Reshaping a nanobody against a HicB-like antitoxin

The target is a HicB-like antitoxin domain-containing protein from the SAR202 cluster, and the sequence used may be just one domain of it. The site centres on a helix and takes in neighbouring loops and strands.

Target sequence: MKTYVFRVELEPDEEGWRAFYPPLESVGASTWGSTQGKALNNIQEVLSMIMEEKADANQPMPPEESVTVSEGTFVAVTL

Starting binder, a 122-residue nanobody: QVQLVESGGGLVQAGGSLRLSCAASGRTESILATGWFRQAPGKERDIVAAISRSGRRTYYADSVKGRFTISRDNAKNTVYLQMNSLKPEDTAVYYCNAVSDDDAERDRGGSWGQGTQVTVSS

Here is the predicted structure of the unmutated complex.
């Protein structure tokens, strides 16, 4: 099993939160939740979908961790 | 390059149904996932549902779970959004877009179509 960690952003949005992954925001990797935790779970589901397909296609995968993992908000995808 | 075209929008009474189509052309083999999004006036564009290329994974926003169903027909390179039990708050322009394995396309901000208007009257 391999775990990939993504730095995501959280913003207040209406009466809840928007979580998004900036490298893919332009194609719609942005989700909403009524709490921060729900927004994070939702973006994690979207990223898991993408990563599973990359792995199935034997495409290049990002490093399992990044040098900036200690700062910011992160979600993990385990394949 | 991948081109995506939305269709199937219209005017419907609350409680009604519509089926949206997202037809893909071009380098469709590069698509990893396809999503439906909506934007109401004065609001940000929000994801509604998404489906993986294999169809093994789907995602639904909480506001549409149980009412909307995303599906794909790979022979036609088309992704559908079946919208049931429609509510006035579902009124928006609906867009489809895809994530592909082309890093340069992701960096350029992706290409959004004109969308398809869905209007739900009370």
């Amino acid at each position: 099993m391999k775990t990939y960690v993504f730095r995501v952003e959280l913003e207040p949005d209406e009466e809840g939160w928007r979580a998004f992954y900036p490298p893919l925001e332009s194609v719609g990797a942005s989700t909403w939740g009524s709490t921060q935790g729900k927004a994070l779970n939702n973006i994690q589901e979207v990223l898991s979908m993408i990563m599973e397909e990359k792995a199935d296609a034997n495409q290049p995968m990002p490093p399992e961790e990044s040098v900036t993992v200690s700062e910011g908000t992160f979600v993990a995808v385990t394949l | 390059q991948v081109q995506l075209v939305e269709s199937g929008g219209g005017l419907v009474q609350a409680g009604g149904s519509l089926r949206l189509s997202c037809a893909a052309s071009g380098r469709t083999e590069s698509i990893l996932a396809t999503g439906w999004f909506r934007q109401a006036p004065g609001k940000e564009r929000d994801i509604v549902a998404a489906i993986s290329r294999s169809g093994r994974r789907t995602y639904y926003a909480d506001s549409v779970k149980g009412r909307f169903t995303i599906s794909r027909d790979n022979a036609k390179n088309t992704v559908y959004l079946q919208m049931n039990s429609l509510k006035p708050e579902d009124t928006a322009v609906y867009y489809c877009n895809a994530v592909s394995d082309d890093d340069a396309e992701r960096d350029r901000g992706g290409s959004w179509g004109q969308g398809t208007q869905v209007t739900v009257s009370s």

Numbering runs sequentially along each chain and follows no antibody scheme. All structures, and the effect of every substitution, are inferred by computation rather than measured. Each round alters the parent sequence, meaning the best design so far, and substitutions always belong to the binder.

Round 1. What would you expect L32R to do to binding? It is predicted to weaken it greatly. In CDR1, L32 rests against target E53 and K54, whereas the arginine variant has no reliable modelled placement. A side chain larger than leucine may be hard to fit here. The parent sequence stays.

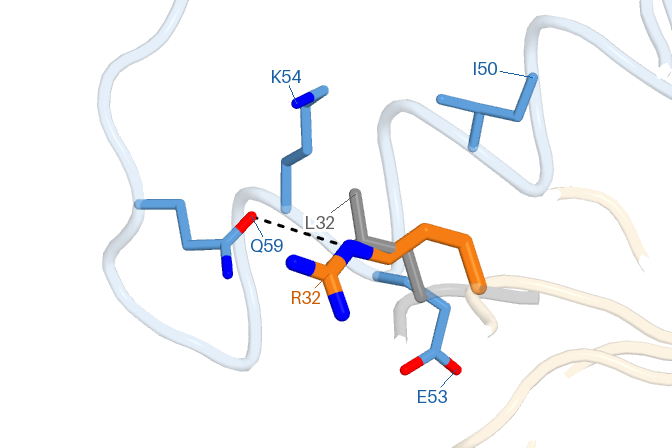
L32R near target I50, E53, K54 and Q59, with the old side chain gray, the new one orange and target residues blue. The close-ups each come from a single predicted structure, whose polar contacts are dashed; the text goes by what most predictions agree on, which may be fewer bonds.

Round 2. What verdict would you give D102E+A104V+D107G? Unfavourable: predicted binding goes down, and the set is dropped. None of these CDR3 positions holds the target steadily beforehand. Afterwards V104 meets target K54, G107 grazes target P23, and E102 stays free. These contacts do not explain the loss, although glycine could loosen the loop.

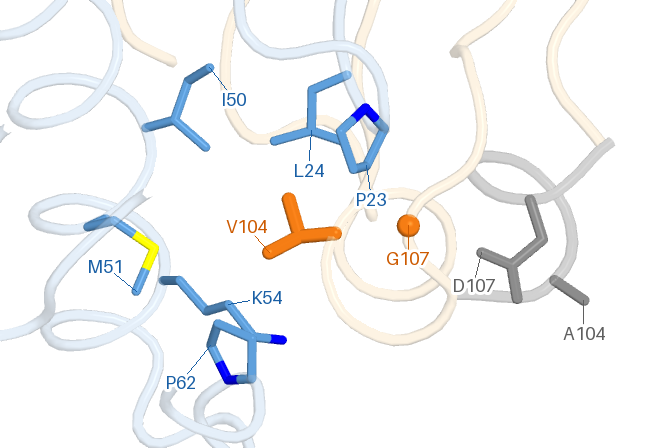
A104V and D107G near target P23, K54 and P62, with the old binder laid onto the new pose.

Round 3. Would L32R+R53H+R106F beat the parent sequence? Probably not; it is predicted to fall short and is set aside. In CDR3, F106 settles among hydrophobic target residues F6, Y21, L24, M51 and P62, where arginine only brushed L24. R32 now reaches target E53, K54 and A57. However, R53H in CDR2 gives up a salt bridge to target E53, which may help offset the new packing.

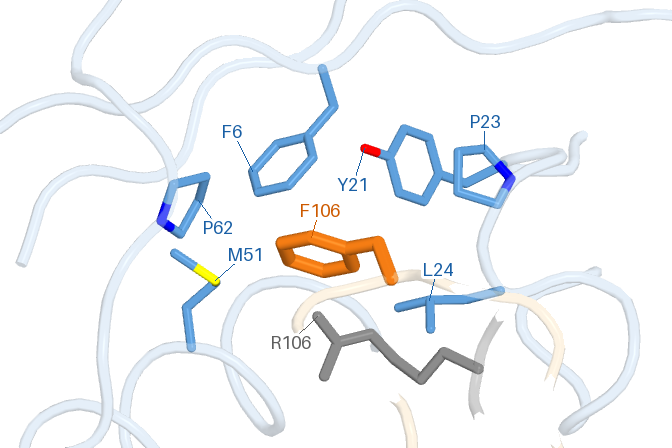
R106F among target F6, Y21, L24, M51 and P62, with the old binder laid onto the new pose.

Round 4. How should A33M+S52T+A104V affect binding? It is predicted to strengthen it. In CDR1, A33 touches only target M49, while methionine spreads across target V46, M49 and I50. T52 in CDR2 keeps serine's contacts with target M49 and E53, and V104 has no steady partner. Fuller cover of the helix's hydrophobic face plausibly outweighs a lost salt bridge from binder R53, though no substitution is isolated. This becomes the parent sequence.

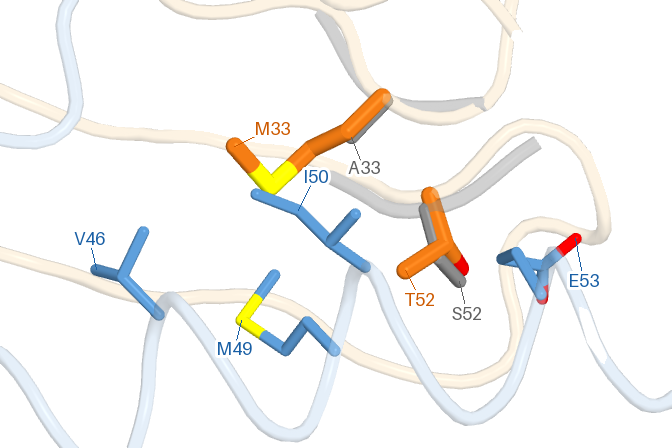
A33M and S52T against target V46, M49, I50 and E53.

Round 5. How would you judge L32W? Very unfavourable: predicted binding falls sharply. Leucine lies against target E53 and K54, but with tryptophan no dependable complex emerges. As with arginine, excess bulk is a reasonable guess, and leucine is retained.

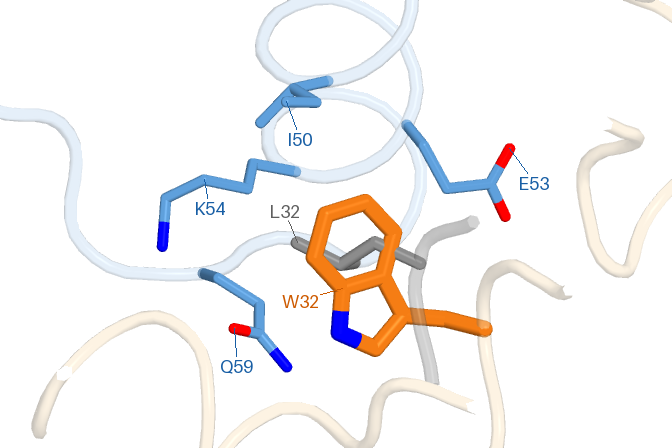
L32W near target I50, E53, K54 and Q59.

Round 6. If T58R+Y59I were built, would it outdo the parent sequence? Probably not; it is predicted to fall far short, with no trustworthy pose. In CDR2, T58 only skims target E45 and M49, but Y59 lies across target N42, E45, V46 and M49. Isoleucine lacks that broad aromatic face, which makes it the likelier cause. Neither substitution is kept.

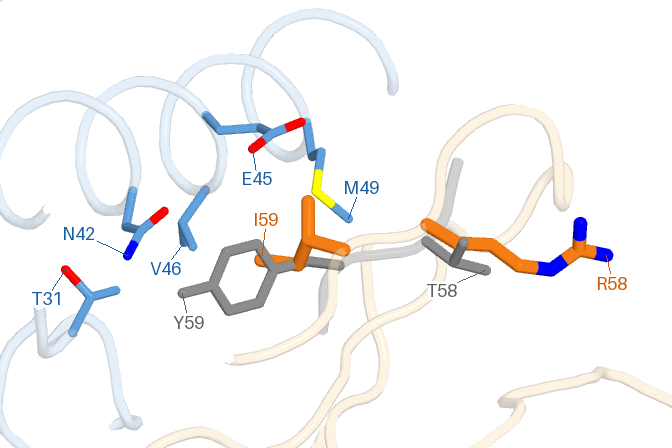
T58R and Y59I near target N42, E45, V46 and M49.

Round 7. What might D101H+D107P do to the strength of binding? The prediction is a gain. D101 hydrogen-bonds to target Q59; histidine still packs there but hydrogen-bonds to target K54 instead. P107 rests on target P23, where aspartate had no steady contact. Binder V104 also reaches target P62, and binder E105 forms a salt bridge with target K54. The pair may organise CDR3 against the target, and both enter the parent sequence.

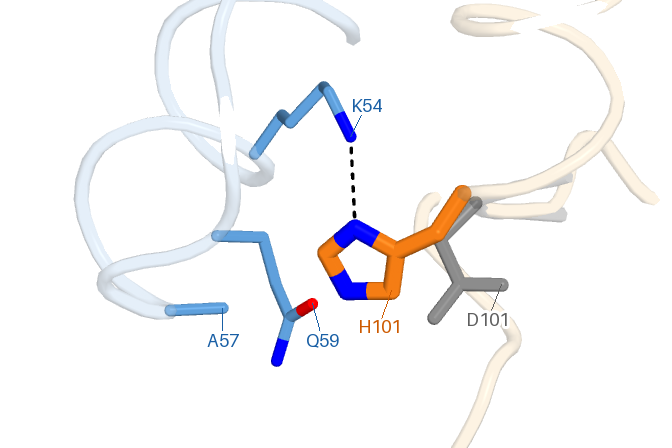
D101H beside target K54, A57 and Q59.

Round 8. What is your verdict on S54N+D103Y? Strongly unfavourable: predicted binding drops steeply. In CDR2, S54 hydrogen-bonds to target E53, including through the backbone, whereas asparagine merely touches it. D103 in CDR3 grazes target L24 and V27, and tyrosine finds no steady partner. The pose also shifts, perhaps because those hydrogen bonds anchor CDR2. The pair is discarded.

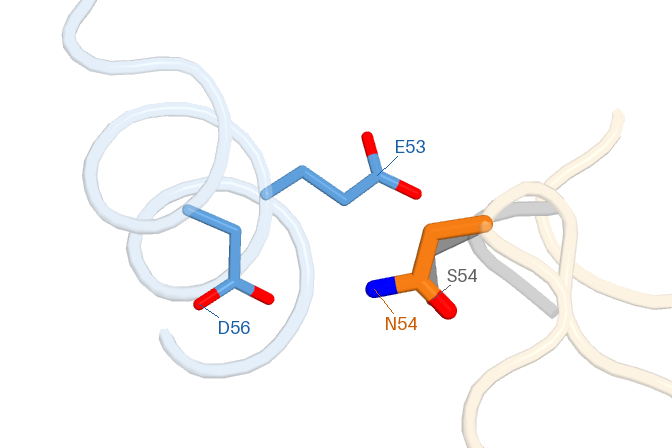
S54N near target E53 and D56, with the old binder laid onto the new pose.

Round 9. Would L32Y+T52D+D103E bind better than the parent sequence? Probably not; it is predicted to be far weaker and cannot be placed reliably. Tyrosine adds bulk beside target E53 and K54. Aspartate puts a negative charge where T52 meets target M49 and the acidic E53. Either could be responsible, while D103 has only faint contacts to lose. The parent sequence stands.

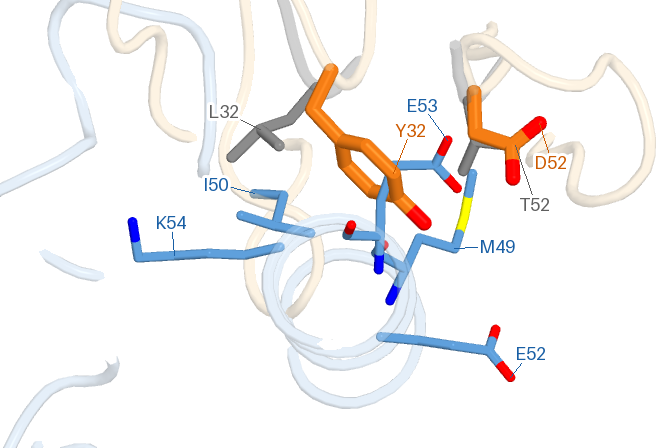
L32Y and T52D near target M49, E52, E53 and K54, with the variant laid onto the earlier design's pose.

Round 10. What effect would you expect from Y59W? Binding is predicted to weaken. Tryptophan keeps tyrosine's contacts with target N42, E45, V46 and M49 and adds a hydrogen bond to E45, so the contacts alone do not account for the loss. This surface may suit tyrosine's particular shape, and Y59 stays.

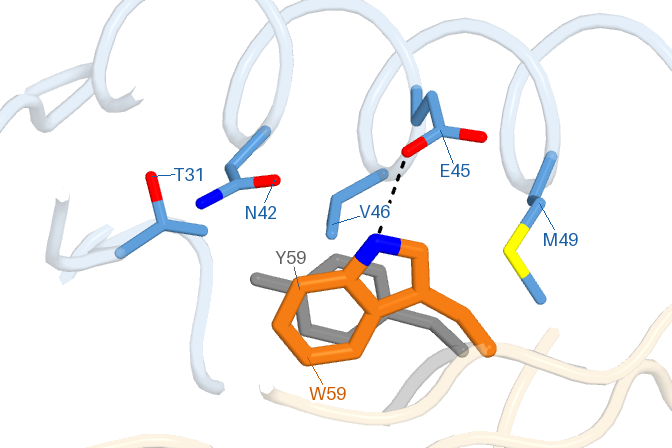
Y59W against target N42, E45, V46 and M49.

Round 11. How would you rate R57Y+Y59N? Very unfavourable: predicted binding plunges, and no credible pose remains. In CDR2, R57 hydrogen-bonds to target S48, packs on target M49 and forms a salt bridge with target E52. Tyrosine cannot supply that charge, and asparagine cannot cover the helix as Y59 does. Both losses could matter, and neither substitution is kept.

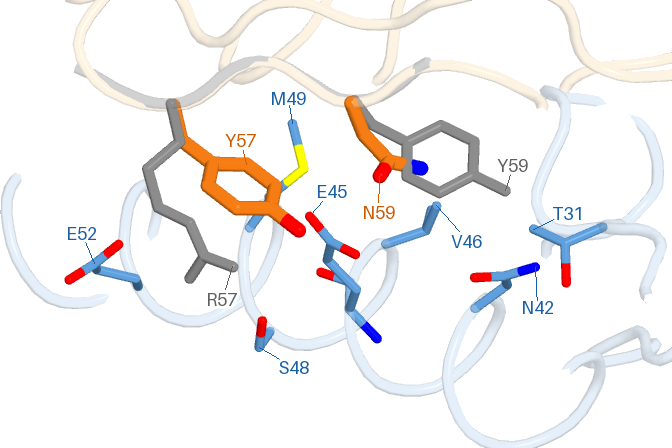
R57Y and Y59N near target E45, V46, S48, M49 and E52, with the variant laid onto the earlier design's pose.

Round 12. Assuming L32H+Y59F+N97L were made, would it overtake the parent sequence? Probably not; predicted binding is much poorer and the placement uncertain. Histidine brings a ring beside target E53 and K54, and phenylalanine removes the hydroxyl of Y59. In CDR3, leucine cannot make N97's side-chain type of hydrogen bond to the backbone of target S26. The causes cannot be separated, and the set is dropped.

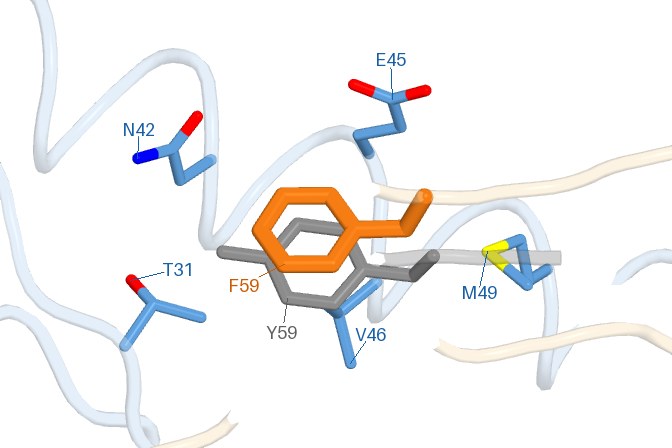
Y59F near target N42, E45, V46 and M49.

Round 13. What should H101N+E105F do to binding? It is predicted to reduce it. N101 keeps a backbone hydrogen bond to target K54 but loses histidine's packing there. F105 trades the salt bridge with that lysine for contact with target F6, M51 and P62, and binder V104 leaves P62. As in round 3, reaching this hydrophobic patch seems not to repay what is surrendered. The parent sequence is unchanged.

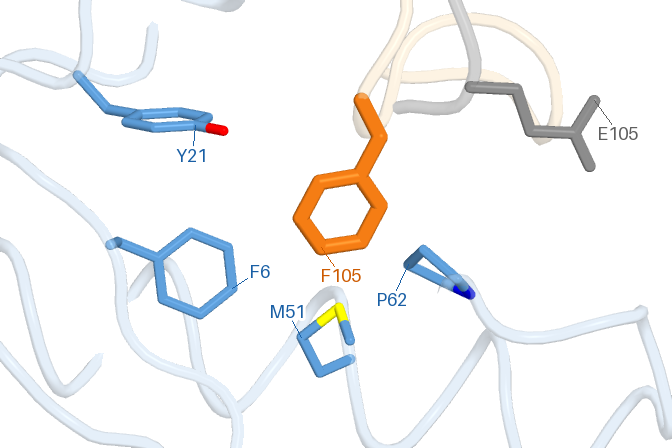
E105F near target F6, Y21, M51 and P62, with the old binder laid onto the new pose.

Round 14. What verdict does T52K+V99T deserve? Strongly unfavourable: predicted binding falls a long way, with no dependable pose. Lysine might seem to suit target E53, but it is much longer than T52, which sits against that residue and target M49. In CDR3, threonine puts a hydroxyl where V99 meets the hydrophobic target V27 and I50. Either mismatch could contribute, and both are discarded.

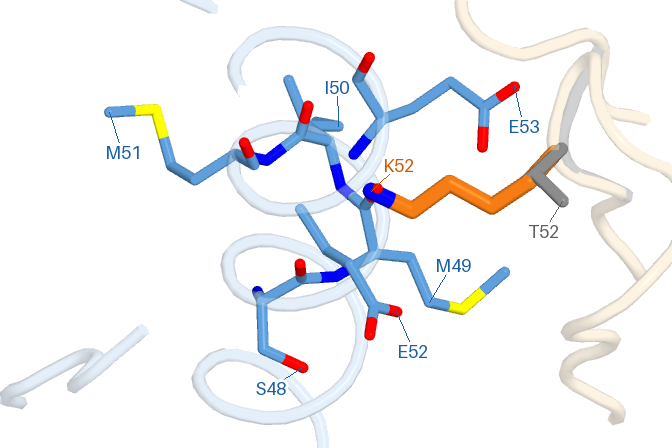
T52K near target M49, E52 and E53, with the variant laid onto the earlier design's pose.

Round 15. Would T52H+V104L improve on the parent sequence? Probably not; it is predicted to trail badly, and its position is unresolved. Both side chains grow, one beside target M49 and E53, the other beside target K54 and P62. Together with rounds 9 and 14, this suggests that binder position 52 prefers something small and neutral, although it never changes alone. The pair is left behind.

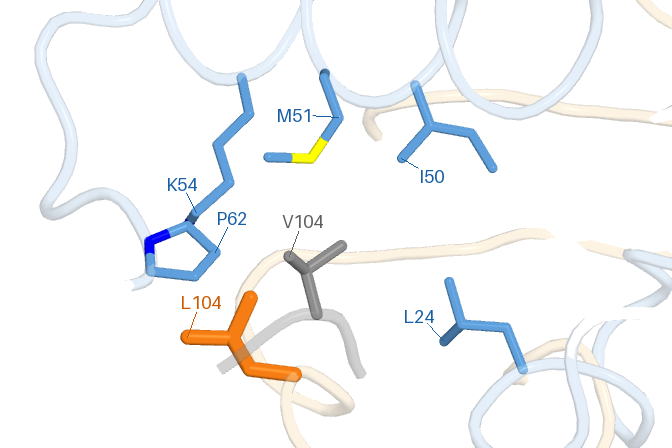
V104L near target M51, K54 and P62, with the variant laid onto the earlier design's pose.

Round 16. What would you expect from T58R? Probably nothing; predicted binding is about level, so threonine stays. Both side chains only skim target E45 and M49. This tolerance points to Y59I as the main problem in round 6, although the parent sequence has changed since then.

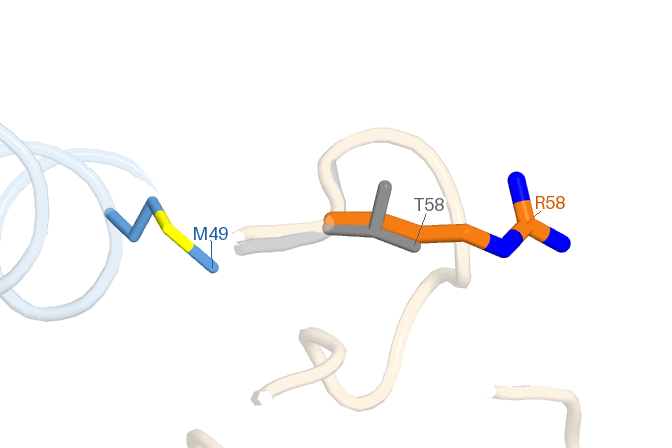
T58R near target M49.

Round 17. How would you judge L32N? Neutral: predicted binding is essentially flat, and leucine remains. Asparagine keeps the contact with target E53, gives up packing on target K54 and gains a hydrogen bond to target Q59. Since a polar residue of similar size is tolerated, the earlier losses at this position more likely reflect bulk than a need for hydrophobicity.

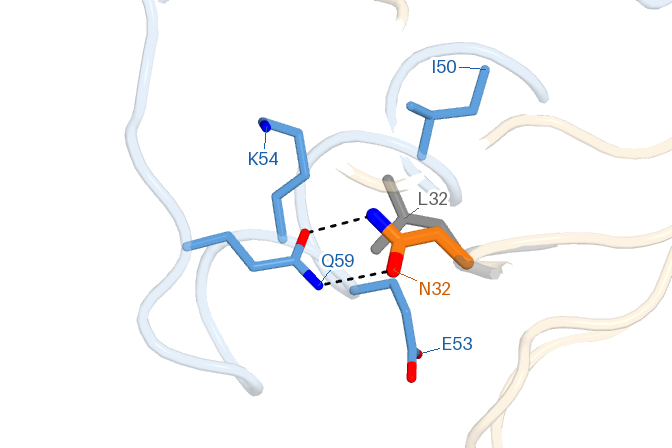
L32N near target I50, E53, K54 and Q59.

Round 18. Would D102E beat the parent sequence? Most likely, yes; predicted binding rises. Neither acidic side chain touches the target steadily, and binder R53 even loses its packing on target E53, so the contacts offer no explanation. D102E joins the parent sequence. With A104V also adopted, suspicion for round 2 falls on D107G, though the backgrounds differ.

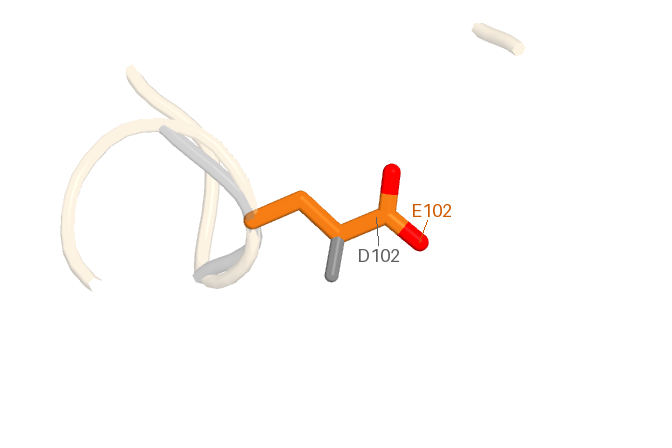
D102E, with no target residue close enough to be drawn.

Round 19. What might N97S+P107L do to binding? It is predicted to weaken it. Serine hydrogen-bonds to the backbone of target V27 in place of S26. Leucine only brushes target Y21 and P23, whereas proline rests on P23. Binder G110 also loses its backbone hydrogen bond to target S26, although binder W112 gains a bond there. CDR3 may sit less well on this loop, and the pair is not kept.

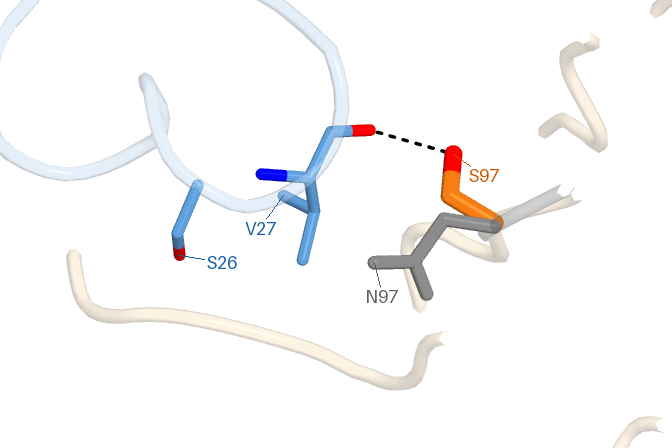
N97S beside target S26 and V27.

The best design overall is that of round 18, carrying A33M+S52T+D101H+D102E+A104V+D107P. It is predicted to bind far better than the starting nanobody, with a confidently modelled interface.

Final sequence: QVQLVESGGGLVQAGGSLRLSCAASGRTESILMTGWFRQAPGKERDIVAAITRSGRRTYYADSVKGRFTISRDNAKNTVYLQMNSLKPEDTAVYYCNAVSHEDVERPRGGSWGQGTQVTVSS

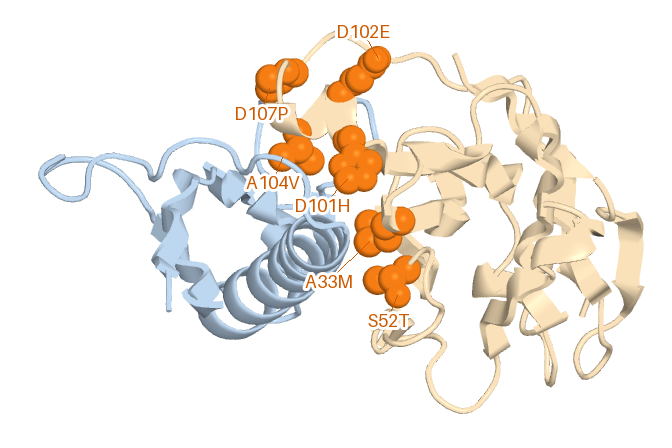
The whole final complex, with the target pale blue, the binder pale orange and side chains that differ from the start as orange spheres.

The predictions favor a binder that covers the hydrophobic face of the target helix, V46, M49 and I50, using methionine at 33, tyrosine at 59 and valine at 99. Along the helix's acidic edge, they favor a small neutral residue at binder position 52, serine at 54 to hydrogen-bond with target E53, and arginine at 57 to pair with target E52.

In CDR3, the favored arrangement gathers H101, V104 and E105 around target K54, rests P107 on target P23, and bonds N97 to the backbone of target S26. Glutamate is preferred to aspartate at 102 for no visible reason, while 58 accepts threonine or arginine. Most of these preferences come from grouped substitutions and are correspondingly tentative.

The predictions argue against side chains bulkier than leucine at binder position 32, large or charged ones at 52, and replacing Y59. They also discourage giving up salt bridges or hydrogen bonds for extra hydrophobic contact near target F6 and P62.